# Substitutions in an antibody Fv directed at a Nocardia IclR-type domain

The target was an IclR-type helix-turn-helix domain-containing protein from Nocardia donostiensis, and the sequence used may represent a single domain of it. Its site was an arginine-rich surface formed by helices, strands and connecting loops.

Target sequence: MAASISIDTRGPIQPPASCIGRVAGVVEAIRGRDAAVTLTDIADRTGLPRSTVHRMLEQMVTVGWVRRRGLRYVIGPALQ

Starting antibody Fv: VH: EVKLVESGPELKKPGETVKISCKASGFTFTDYNINWVKQAPGKGLKWMGWIYADDGETTYADDFKGRFAFSLETSASTAYLQINNLKNEDTATYFCARDDTPAIPFAYWGQGTTLTVSS VL: DIVMTQAPATLSVTPGDRVSLSCRASQSIEDLLYWYQQKSHESPRLLLKYASEPLSGIPSRFSGSGSGSDFTLTINSVEPEDVGMYYCQNHWDDTITFGGGTKLEIK

Computed backbone of the complex, before any changes:
């Protein structure tokens, strides 16, 4: 079992590079919380730049995947 | 069409109170923050804070903690700015602004309310 | 607090000139910067979002560049109707600050 001890897990440290993977990361950053989350919380959890997260949230709100609550975000009705 | 229509000009004396209204139309009022911005004569724009139209949560910029209060009349799609104990330095134009959904920048502005405070 | 510094304070130009307005943030704000135009006796008008993305209806002579802490608004060929104040604004987090503005005027 030496391989399981020394394995470099670079993937879990970095956000997924694909568009779908980045969206999934943002959804998971929001869905795993009991309360509405801020842009800062999402950016910190996903490792994505704030501007990237901001643009993604803008699109996700438009399609109902995320809902704004002031400057915070919750999972929207399209993903319930 | 998104519109924000503010109340008319105000002329006040120091120590009085003013309440400026911002009536919204053309969008779902409770989905947005209403921001307030001060512009003293010949000066730049100064963000005062925001109120979230759904639950009334507020944030005030540091310079506007105290004599300034944001409030809502949700049934009328109207936000209010109240300034207590008016001072001469409160002489300014006050704008309400809505962020552009789903973006944050202020894409929609009221026409501004001119407040003059003089003895 | 993030301080937004605009330069120059006043820019006097001739119609047709290419002009550049500077906005500097006291820390990196990535491209979370917005440009506004305010003509005399009017409310501000949003020109560009995310430093460089024009809103619908904004004339093509307006362009923006920069990221991090240094930003530029360029007017490729100034028209008389462009006279007014120009403000940059950050939206990095819950705090919102405007720059002091640049006055654009015709000689």
């Amino acid at each position: 079992m030496a391989a399981s001890i020394s394995i470099d897990t670079r993937g879990p440290i970095q956000p997924p590079a694909s568009c779908i993977g980045r969206v999934a990361g943002v959804v998971e950053a929001i869905r795993g919380r009991d309360a509405a989350v801020t842009l800062t919380d999402i950016a910190d959890r996903t490792g994505l730049p704030r501007s990237t997260v901001h643009r993604m949230l803008e699109q996700m709100v438009t399609v109902g995947w995320v809902r704004r609550r002031g400057l915070r975000y919750v999972i929207g009705p399209a993903l319930q | 069409e998104v519109k924000l229509v503010e109340s008319g000009p105000e002329l006040k004396k120091p120590g009085e109170t003013v309440k400026i209204s911002c009536k919204a139309s053309g969008f779902t009022f409770t989905d947005y923050n209403i921001n307030w911005v001060k512009q003293a004569p010949g000066k730049g724009l100064k963000w005062m804070g925001w109120i979230y139209a759904d639950d009334g949560e507020t944030t005030y910029a540091d310079d506007f903690k105290g004599r300034f209060a944001f409030s809502l009349e949700t049934s009328a799609s109207t936000a209010y700015l109240q300034i207590n104990n008016l001072k001469n330095e409160d002489t300014a134009t006050y704008f309400c602004a809505r962020d552009d959904t789903p973006a944050i920048p202020f894409a929609y502005w009221g026409q501004g309310t001119t407040l003059t405070v003089s003895s | 607090d993030i301080v937004m510094t605009q330069a120059p304070a006043t820019l006097s130009v001739t119609p047709g000139d290419r002009v550049s307005l500077s906005c500097r943030a006291s820390q990196s704000i990535e491209d979370l910067l917005y440009w506004y135009q305010q003509k005399s006796h009017e409310s501000p008008r949003l020109l560009l979002k995310y430093a460089s993305e024009p809103l619908s209806g904004i004339p093509s002579r307006f362009s923006g560049s920069g990221s991090g802490s240094d930003f530029t608004l360029t007017i490729n060929s100034v028209e008389p109707e462009d006279v007014g104040m120009y403000y940059c604004q950050n939206h990095w987090d819950d705090t919102i600050t405007f720059g002091g503005g640049t006055k654009l005027e015709i000689k």

Residues are numbered sequentially along each chain shown, not by an antibody numbering scheme. All structures and binding outcomes described here were computed rather than measured.

In the starting model, the light chain lay mainly against target residues P49 to E58, a largely helical stretch, while the heavy chain covered the strand and loop from R68 to L71. Each trial was made on, and compared with, the best design up to that point, called the parent sequence.

## Trial 1: light-chain D to E at position 31

Following substitution of D to E at light-chain position 31, the complex was predicted to be more stable. D31 had formed a salt bridge with target R55, and E31 kept it while also reaching target S51. The extra methylene probably let the acid lie along the helix without giving up its charge partner. Elsewhere, heavy-chain D31 gained a salt bridge with target R67, and heavy-chain T101 met target V61. The substitution was carried forward.

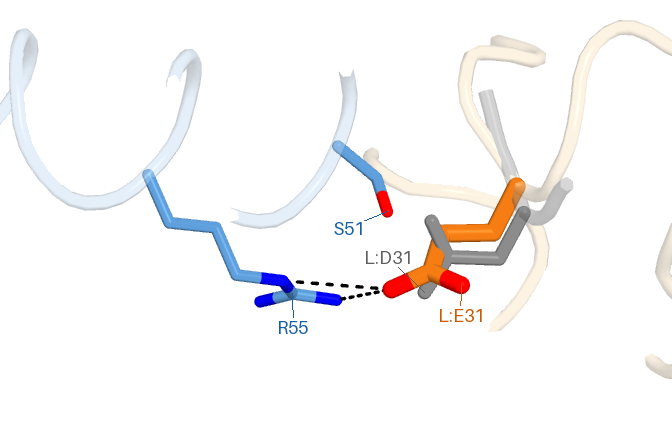
Light-chain D to E at position 31, with the old side chain in gray, the new one in orange, and target S51 and R55 in blue. Throughout, dashed lines are the polar contacts of just the one model drawn; only those that persist from model to model count as bonds in the text.

## Trial 2: light-chain L to S at position 32

The predictions for L to S at light-chain position 32 pointed to a probable loss in affinity. L32 had rested against target R50, S51 and H54, whereas the serine variant could not be placed reliably on the target. A small polar side chain presumably could not fill the space that leucine occupied along the helix. The parent sequence was kept.

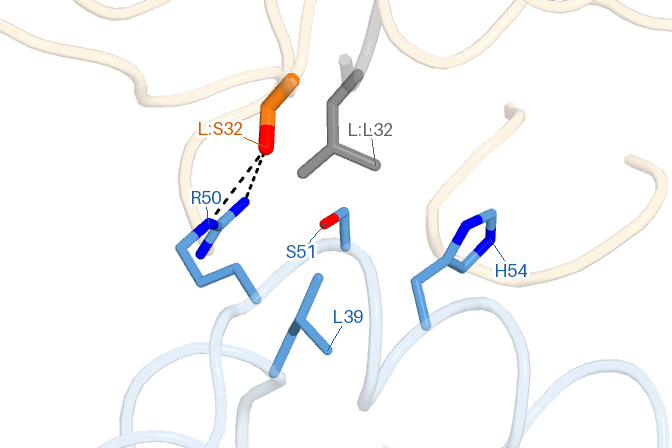
Light-chain L to S at position 32, with target L39, R50, S51 and H54.

## Trial 3: light-chain E to S at position 30

Changing E to S at light-chain position 30 sharply lowered predicted affinity. E30 had contacted target P49, R50 and S51, hydrogen bonding to the backbone of R50 and S51 and to the S51 side chain. With serine, no dependable binding arrangement emerged. A carboxylate suits the exposed backbone amides at the start of a helix, and serine probably lacked both the reach and the charge. The substitution was discarded.

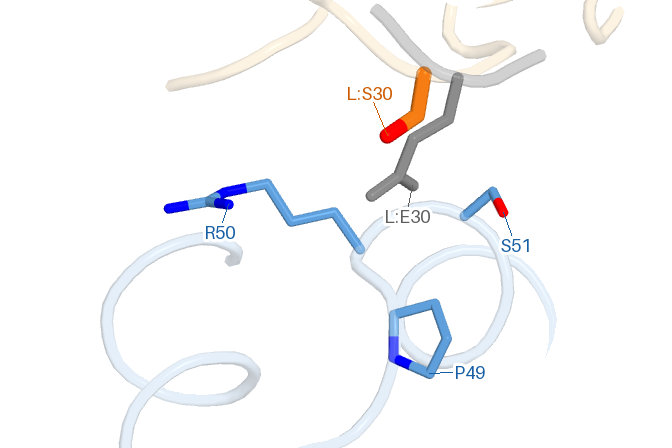
Light-chain E to S at position 30, with target P49, R50 and S51.

## Trial 4: heavy-chain D to E at position 31 and Y to Q at position 52, light-chain E to Q at position 30

Modeling suggested that, with heavy-chain D to E at position 31 and Y to Q at position 52, plus light-chain E to Q at position 30, the binder lost much of its affinity. In the parent sequence, heavy-chain D31 paired with target R67, heavy-chain Y52 lay against target R69, and light-chain E30 engaged target P49 to S51. The variant's position on the target was too uncertain to assign new contacts. Removing the charge at light-chain position 30 was a plausible cause, but this trial did not separate the substitutions. None was retained.

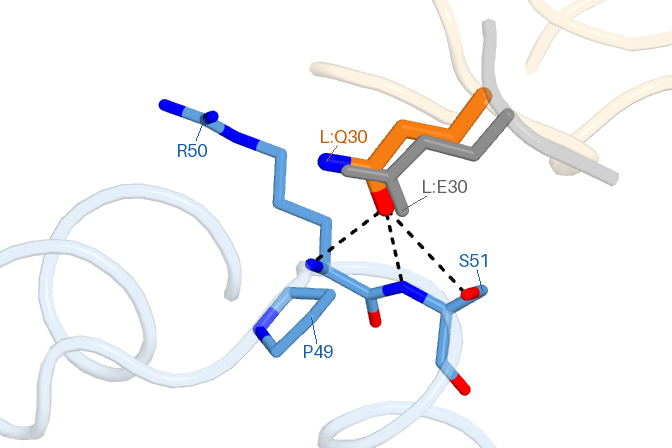
Light-chain E to Q at position 30, with target P49, R50 and S51.

## Trial 5: heavy-chain D to E at position 31

Following D to E at heavy-chain position 31 alone, the modeled complex was about equally stable. Either acid formed a salt bridge with target R67, and neighboring contacts rearranged, with heavy-chain T101 moving from target V61 to E58. This suggested that the loss in trial 4 owed more to one or both glutamines. The parent sequence was unchanged.

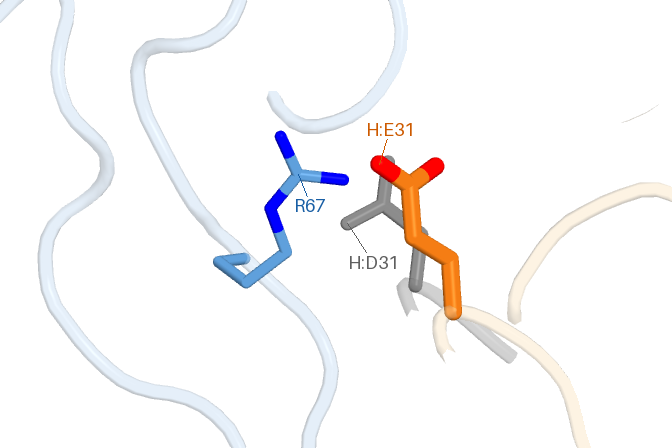
Heavy-chain D to E at position 31, with target R67.

## Trial 6: heavy-chain W to I at position 50

For W to I at heavy-chain position 50, the computed result was a likely loss in affinity. W50 had covered target G70 and L71, while isoleucine only grazed L71. New contacts elsewhere, including a hydrogen bond from light-chain D93 to target T40, did not compensate. Glycine leaves a loop's backbone exposed, and a broad aromatic face probably fitted it better than a branched aliphatic group. Tryptophan stayed in the parent sequence.

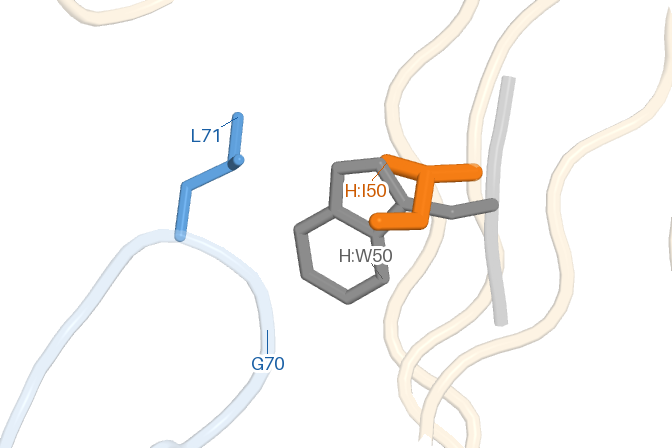
Heavy-chain W to I at position 50, with target G70 and L71.

## Trial 7: heavy-chain D to Y at position 54 and D to Q at position 99, light-chain D to L at position 94

Together, heavy-chain D to Y at position 54 and D to Q at position 99, with light-chain D to L at position 94, left predicted affinity about unchanged. Heavy-chain position 54 made no consistent contact as either residue. Heavy-chain position 99 exchanged its salt bridge with target R68 for contact with L71. Light-chain L94 settled against target T38 and L71, which aspartate had only brushed.

The binder also shifted on the target, and heavy-chain N33 lost its hydrogen bond to target G70 as heavy-chain Y52 gained one. Gains and losses may have offset each other, but individual effects were unresolved. The set was not adopted.

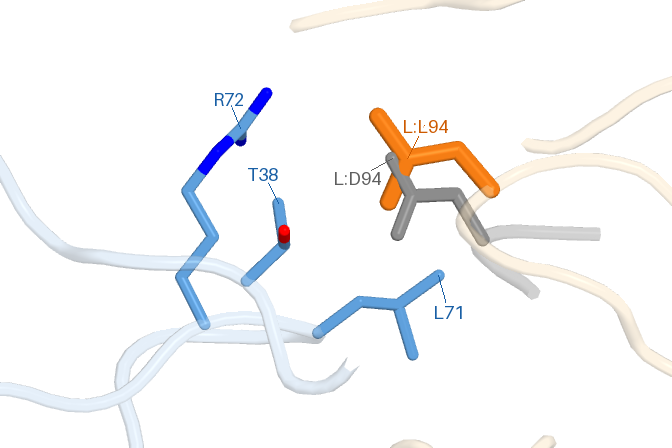
Light-chain D to L at position 94, with target T38, L71 and R72.

## Trial 8: heavy-chain D to E at position 54

Modeling suggested that, upon substitution of D to E at heavy-chain position 54, the binder retained about the same affinity. D54 had made no lasting contact, whereas the longer E54 formed a salt bridge with target R67. Heavy-chain D31 lost its own bridge to that arginine, so one acid appeared simply to replace another. The parent sequence was kept.

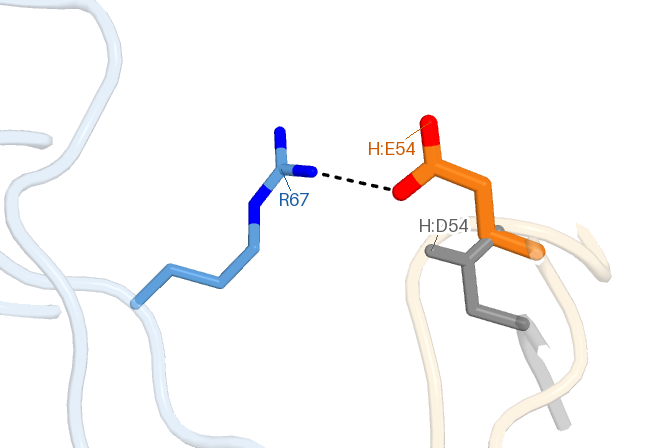
Heavy-chain D to E at position 54, with target R67.

## Trial 9: heavy-chain N to K at position 33

Following N to K at heavy-chain position 33, the complex was predicted to be less stable. N33 had sat against target G70 and hydrogen bonded to its backbone, while lysine contacted L71 instead. Heavy-chain Y52 took up a bond to G70, but heavy-chain D99 and P102 lost packing against target R68 and V61, respectively. A long cationic side chain was probably ill suited to a close approach beside several target arginines. Asparagine was retained.

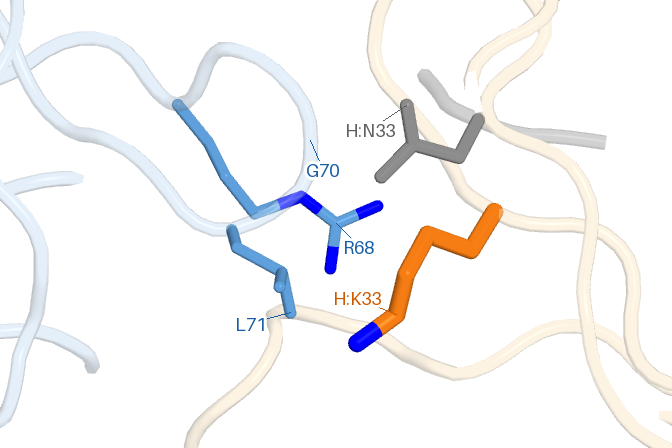
Heavy-chain N to K at position 33, with target R68, G70 and L71.

## Trial 10: light-chain W to Y at position 92

The predictions for W to Y at light-chain position 92 indicated probably no real difference in affinity. Both rings lay against target R50, and tyrosine added backbone and side-chain hydrogen bonds to it. Heavy-chain E57 gained a salt bridge with target R69, while heavy-chain W50 lost contact with target L71. The added polar contacts brought no evident benefit, perhaps because they competed with water. The substitution was not carried forward.

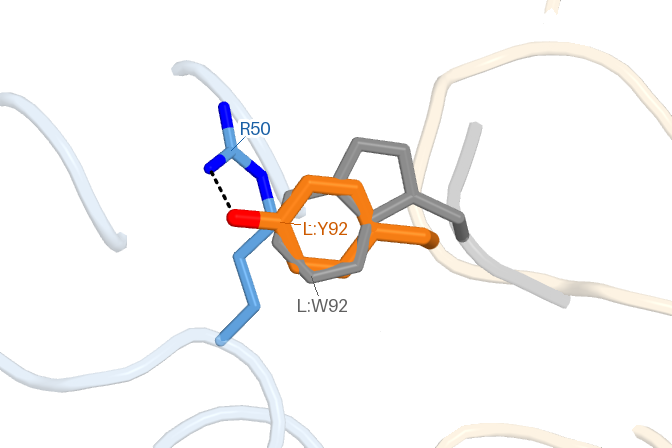
Light-chain W to Y at position 92, with target R50.

## Trial 11: heavy-chain Y to F at position 52

Changing Y to F at heavy-chain position 52 raised predicted affinity. In the parent sequence, Y52 contacted only target R69, whereas F52 lay across both R69 and G70. Removing the hydroxyl may have let the ring sit closer to the loop without burying a polar group. This variant became the parent sequence.

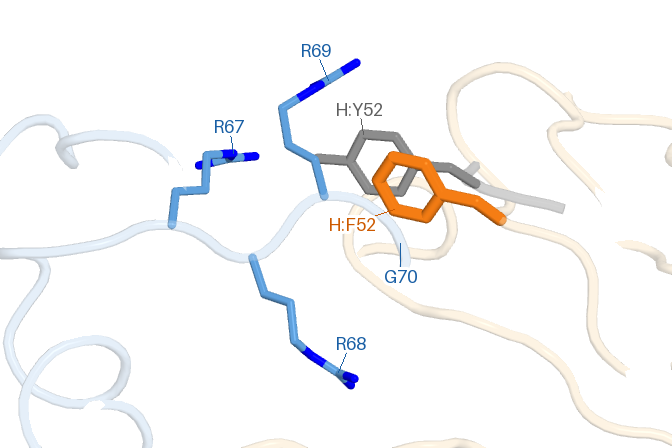
Heavy-chain Y to F at position 52, with target R67, R68, R69 and G70.

## Trial 12: heavy-chain W to Y at position 50, light-chain H to F at position 91 and D to E at position 94

Modeling suggested that, with heavy-chain W to Y at position 50, plus light-chain H to F at position 91 and D to E at position 94, the binder gained affinity. Heavy-chain Y50 preserved the aromatic contact with target G70 and L71. Light-chain H91 had scarcely reached target H54, but F91 nestled among L39, H54 and L71. Light-chain E94 kept aspartate's contact with target L71, added T38, and hydrogen bonded to the backbone of L39 and T40 and to the T40 side chain.

Elsewhere, heavy-chain P102 gained contact with target H54 and L57, while light-chain W92 lost a backbone hydrogen bond to target R50. Better nonpolar filling and a longer acid were both plausible contributors, although no substitution was tested alone. All three were carried forward.

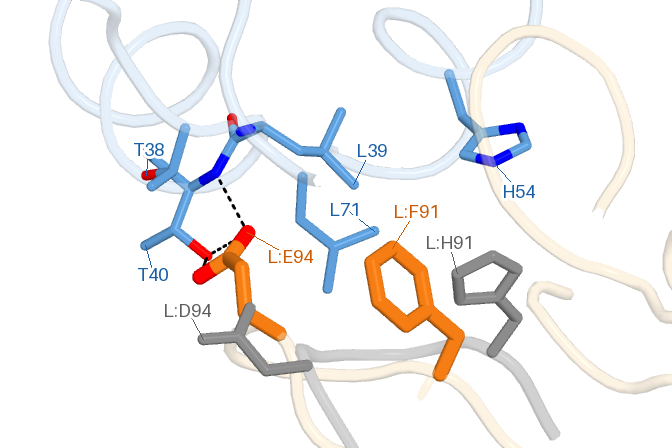
Light-chain D to E at position 94 and H to F at position 91, with target T38, L39, T40, H54 and L71.

## Trial 13: light-chain Y to N at position 50

Following Y to N at light-chain position 50, the modeled complex was less stable. The tyrosine had hydrogen bonded to target H54 and E58 while lying against H54 and R55. Asparagine made only marginal contact with H54, and heavy-chain P102 and A103 also lost their contacts with that histidine. The shorter side chain apparently could not span this part of the helix, and it was discarded.

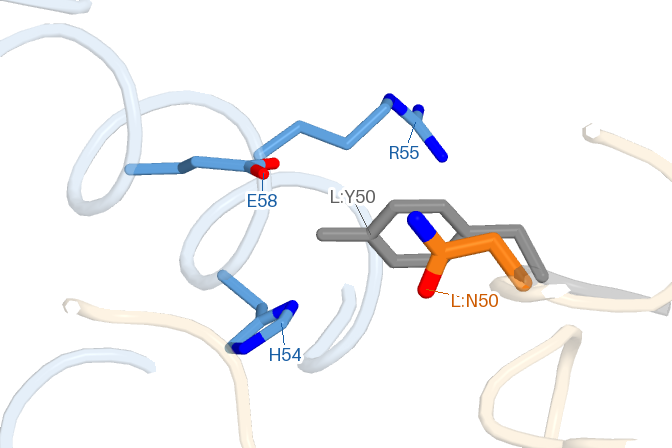
Light-chain Y to N at position 50, with target H54, R55 and E58.

## Trial 14: light-chain Y to F at position 50

For Y to F at light-chain position 50, the models indicated a probable loss in affinity. Phenylalanine preserved the ring contacts with target H54 and R55 but not the hydrogen bonds to H54 and E58. Heavy-chain P102 also lost its backbone bond to target R68. In contrast to heavy-chain position 52, the hydroxyl here had polar partners in the parent sequence and appeared to matter. Tyrosine was retained.

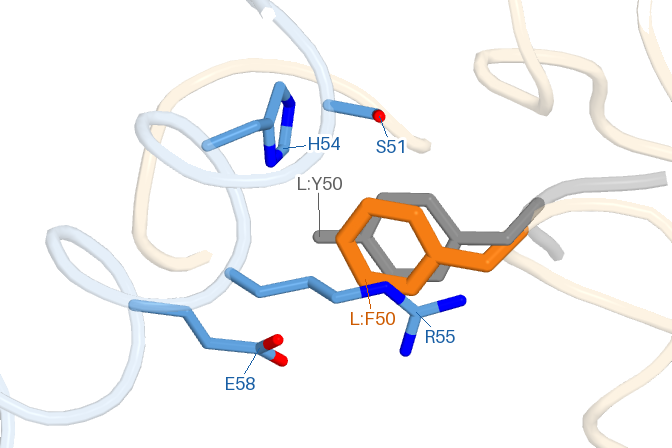
Light-chain Y to F at position 50, with target S51, H54, R55 and E58.

## Trial 15: heavy-chain D to N at position 99

Changing D to N at heavy-chain position 99 greatly lowered predicted affinity. The salt bridge with target R68 disappeared, and the similarly sized but neutral asparagine found no stable partner. Heavy-chain D100, T101 and P102 lost contacts with target R68, V61 and L57, respectively, suggesting that the charge pair had positioned this binder loop. Glutamine had been tolerated here in trial 7, but alongside other substitutions and a shifted binding arrangement that may have compensated. Aspartate was kept.

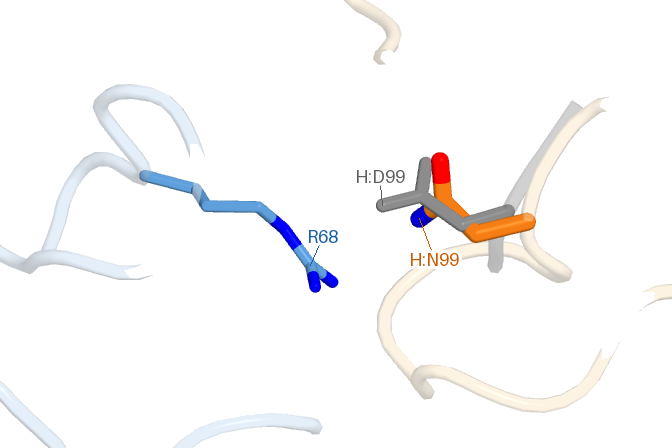
Heavy-chain D to N at position 99, with target R68.

## The resulting design

The best design came from trial 12 and was predicted to bind far better than the starting Fv. It carried heavy-chain Y50 and F52 and light-chain E31, F91 and E94.

Final sequence: VH: EVKLVESGPELKKPGETVKISCKASGFTFTDYNINWVKQAPGKGLKWMGYIFADDGETTYADDFKGRFAFSLETSASTAYLQINNLKNEDTATYFCARDDTPAIPFAYWGQGTTLTVSS VL: DIVMTQAPATLSVTPGDRVSLSCRASQSIEELLYWYQQKSHESPRLLLKYASEPLSGIPSRFSGSGSGSDFTLTINSVEPEDVGMYYCQNFWDETITFGGGTKLEIK

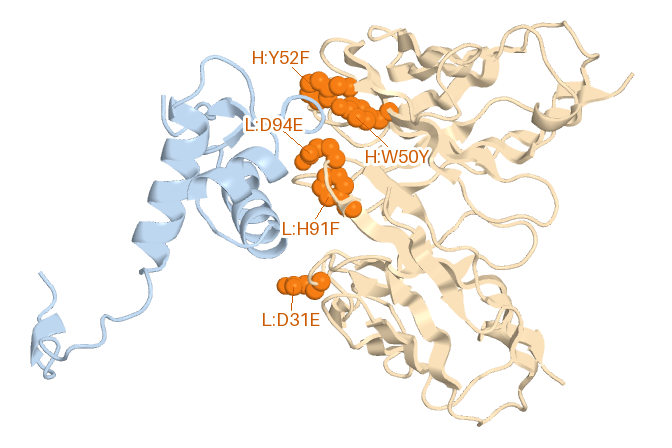
The whole final complex, with the target in pale blue, the binder in pale orange, and side chains that differ from the start as orange spheres.

## What the predictions favored

Along the target helix from R50 to E58, the predictions favored light-chain glutamates at positions 30 and 31, leucine at 32, and a tyrosine at 50 that supplied both ring and hydroxyl. Light-chain F91 near target L39 and L71, and E94 near target T40, were favored as part of a combined change.

Against target R68 to L71, they favored heavy-chain aromatics at positions 50 and 52, with phenylalanine preferred at 52, a compact hydrogen-bonding residue at 33, and aspartate at 99 to pair with R68. Longer acids at heavy-chain positions 31 and 54, or tyrosine at light-chain position 92, offered no clear predicted gain.

The models argued against shortening light-chain residues 30, 32 or 50, removing the light-chain Y50 hydroxyl, giving up the ring at heavy-chain position 50, placing lysine at heavy-chain position 33, or neutralizing heavy-chain D99 on its own.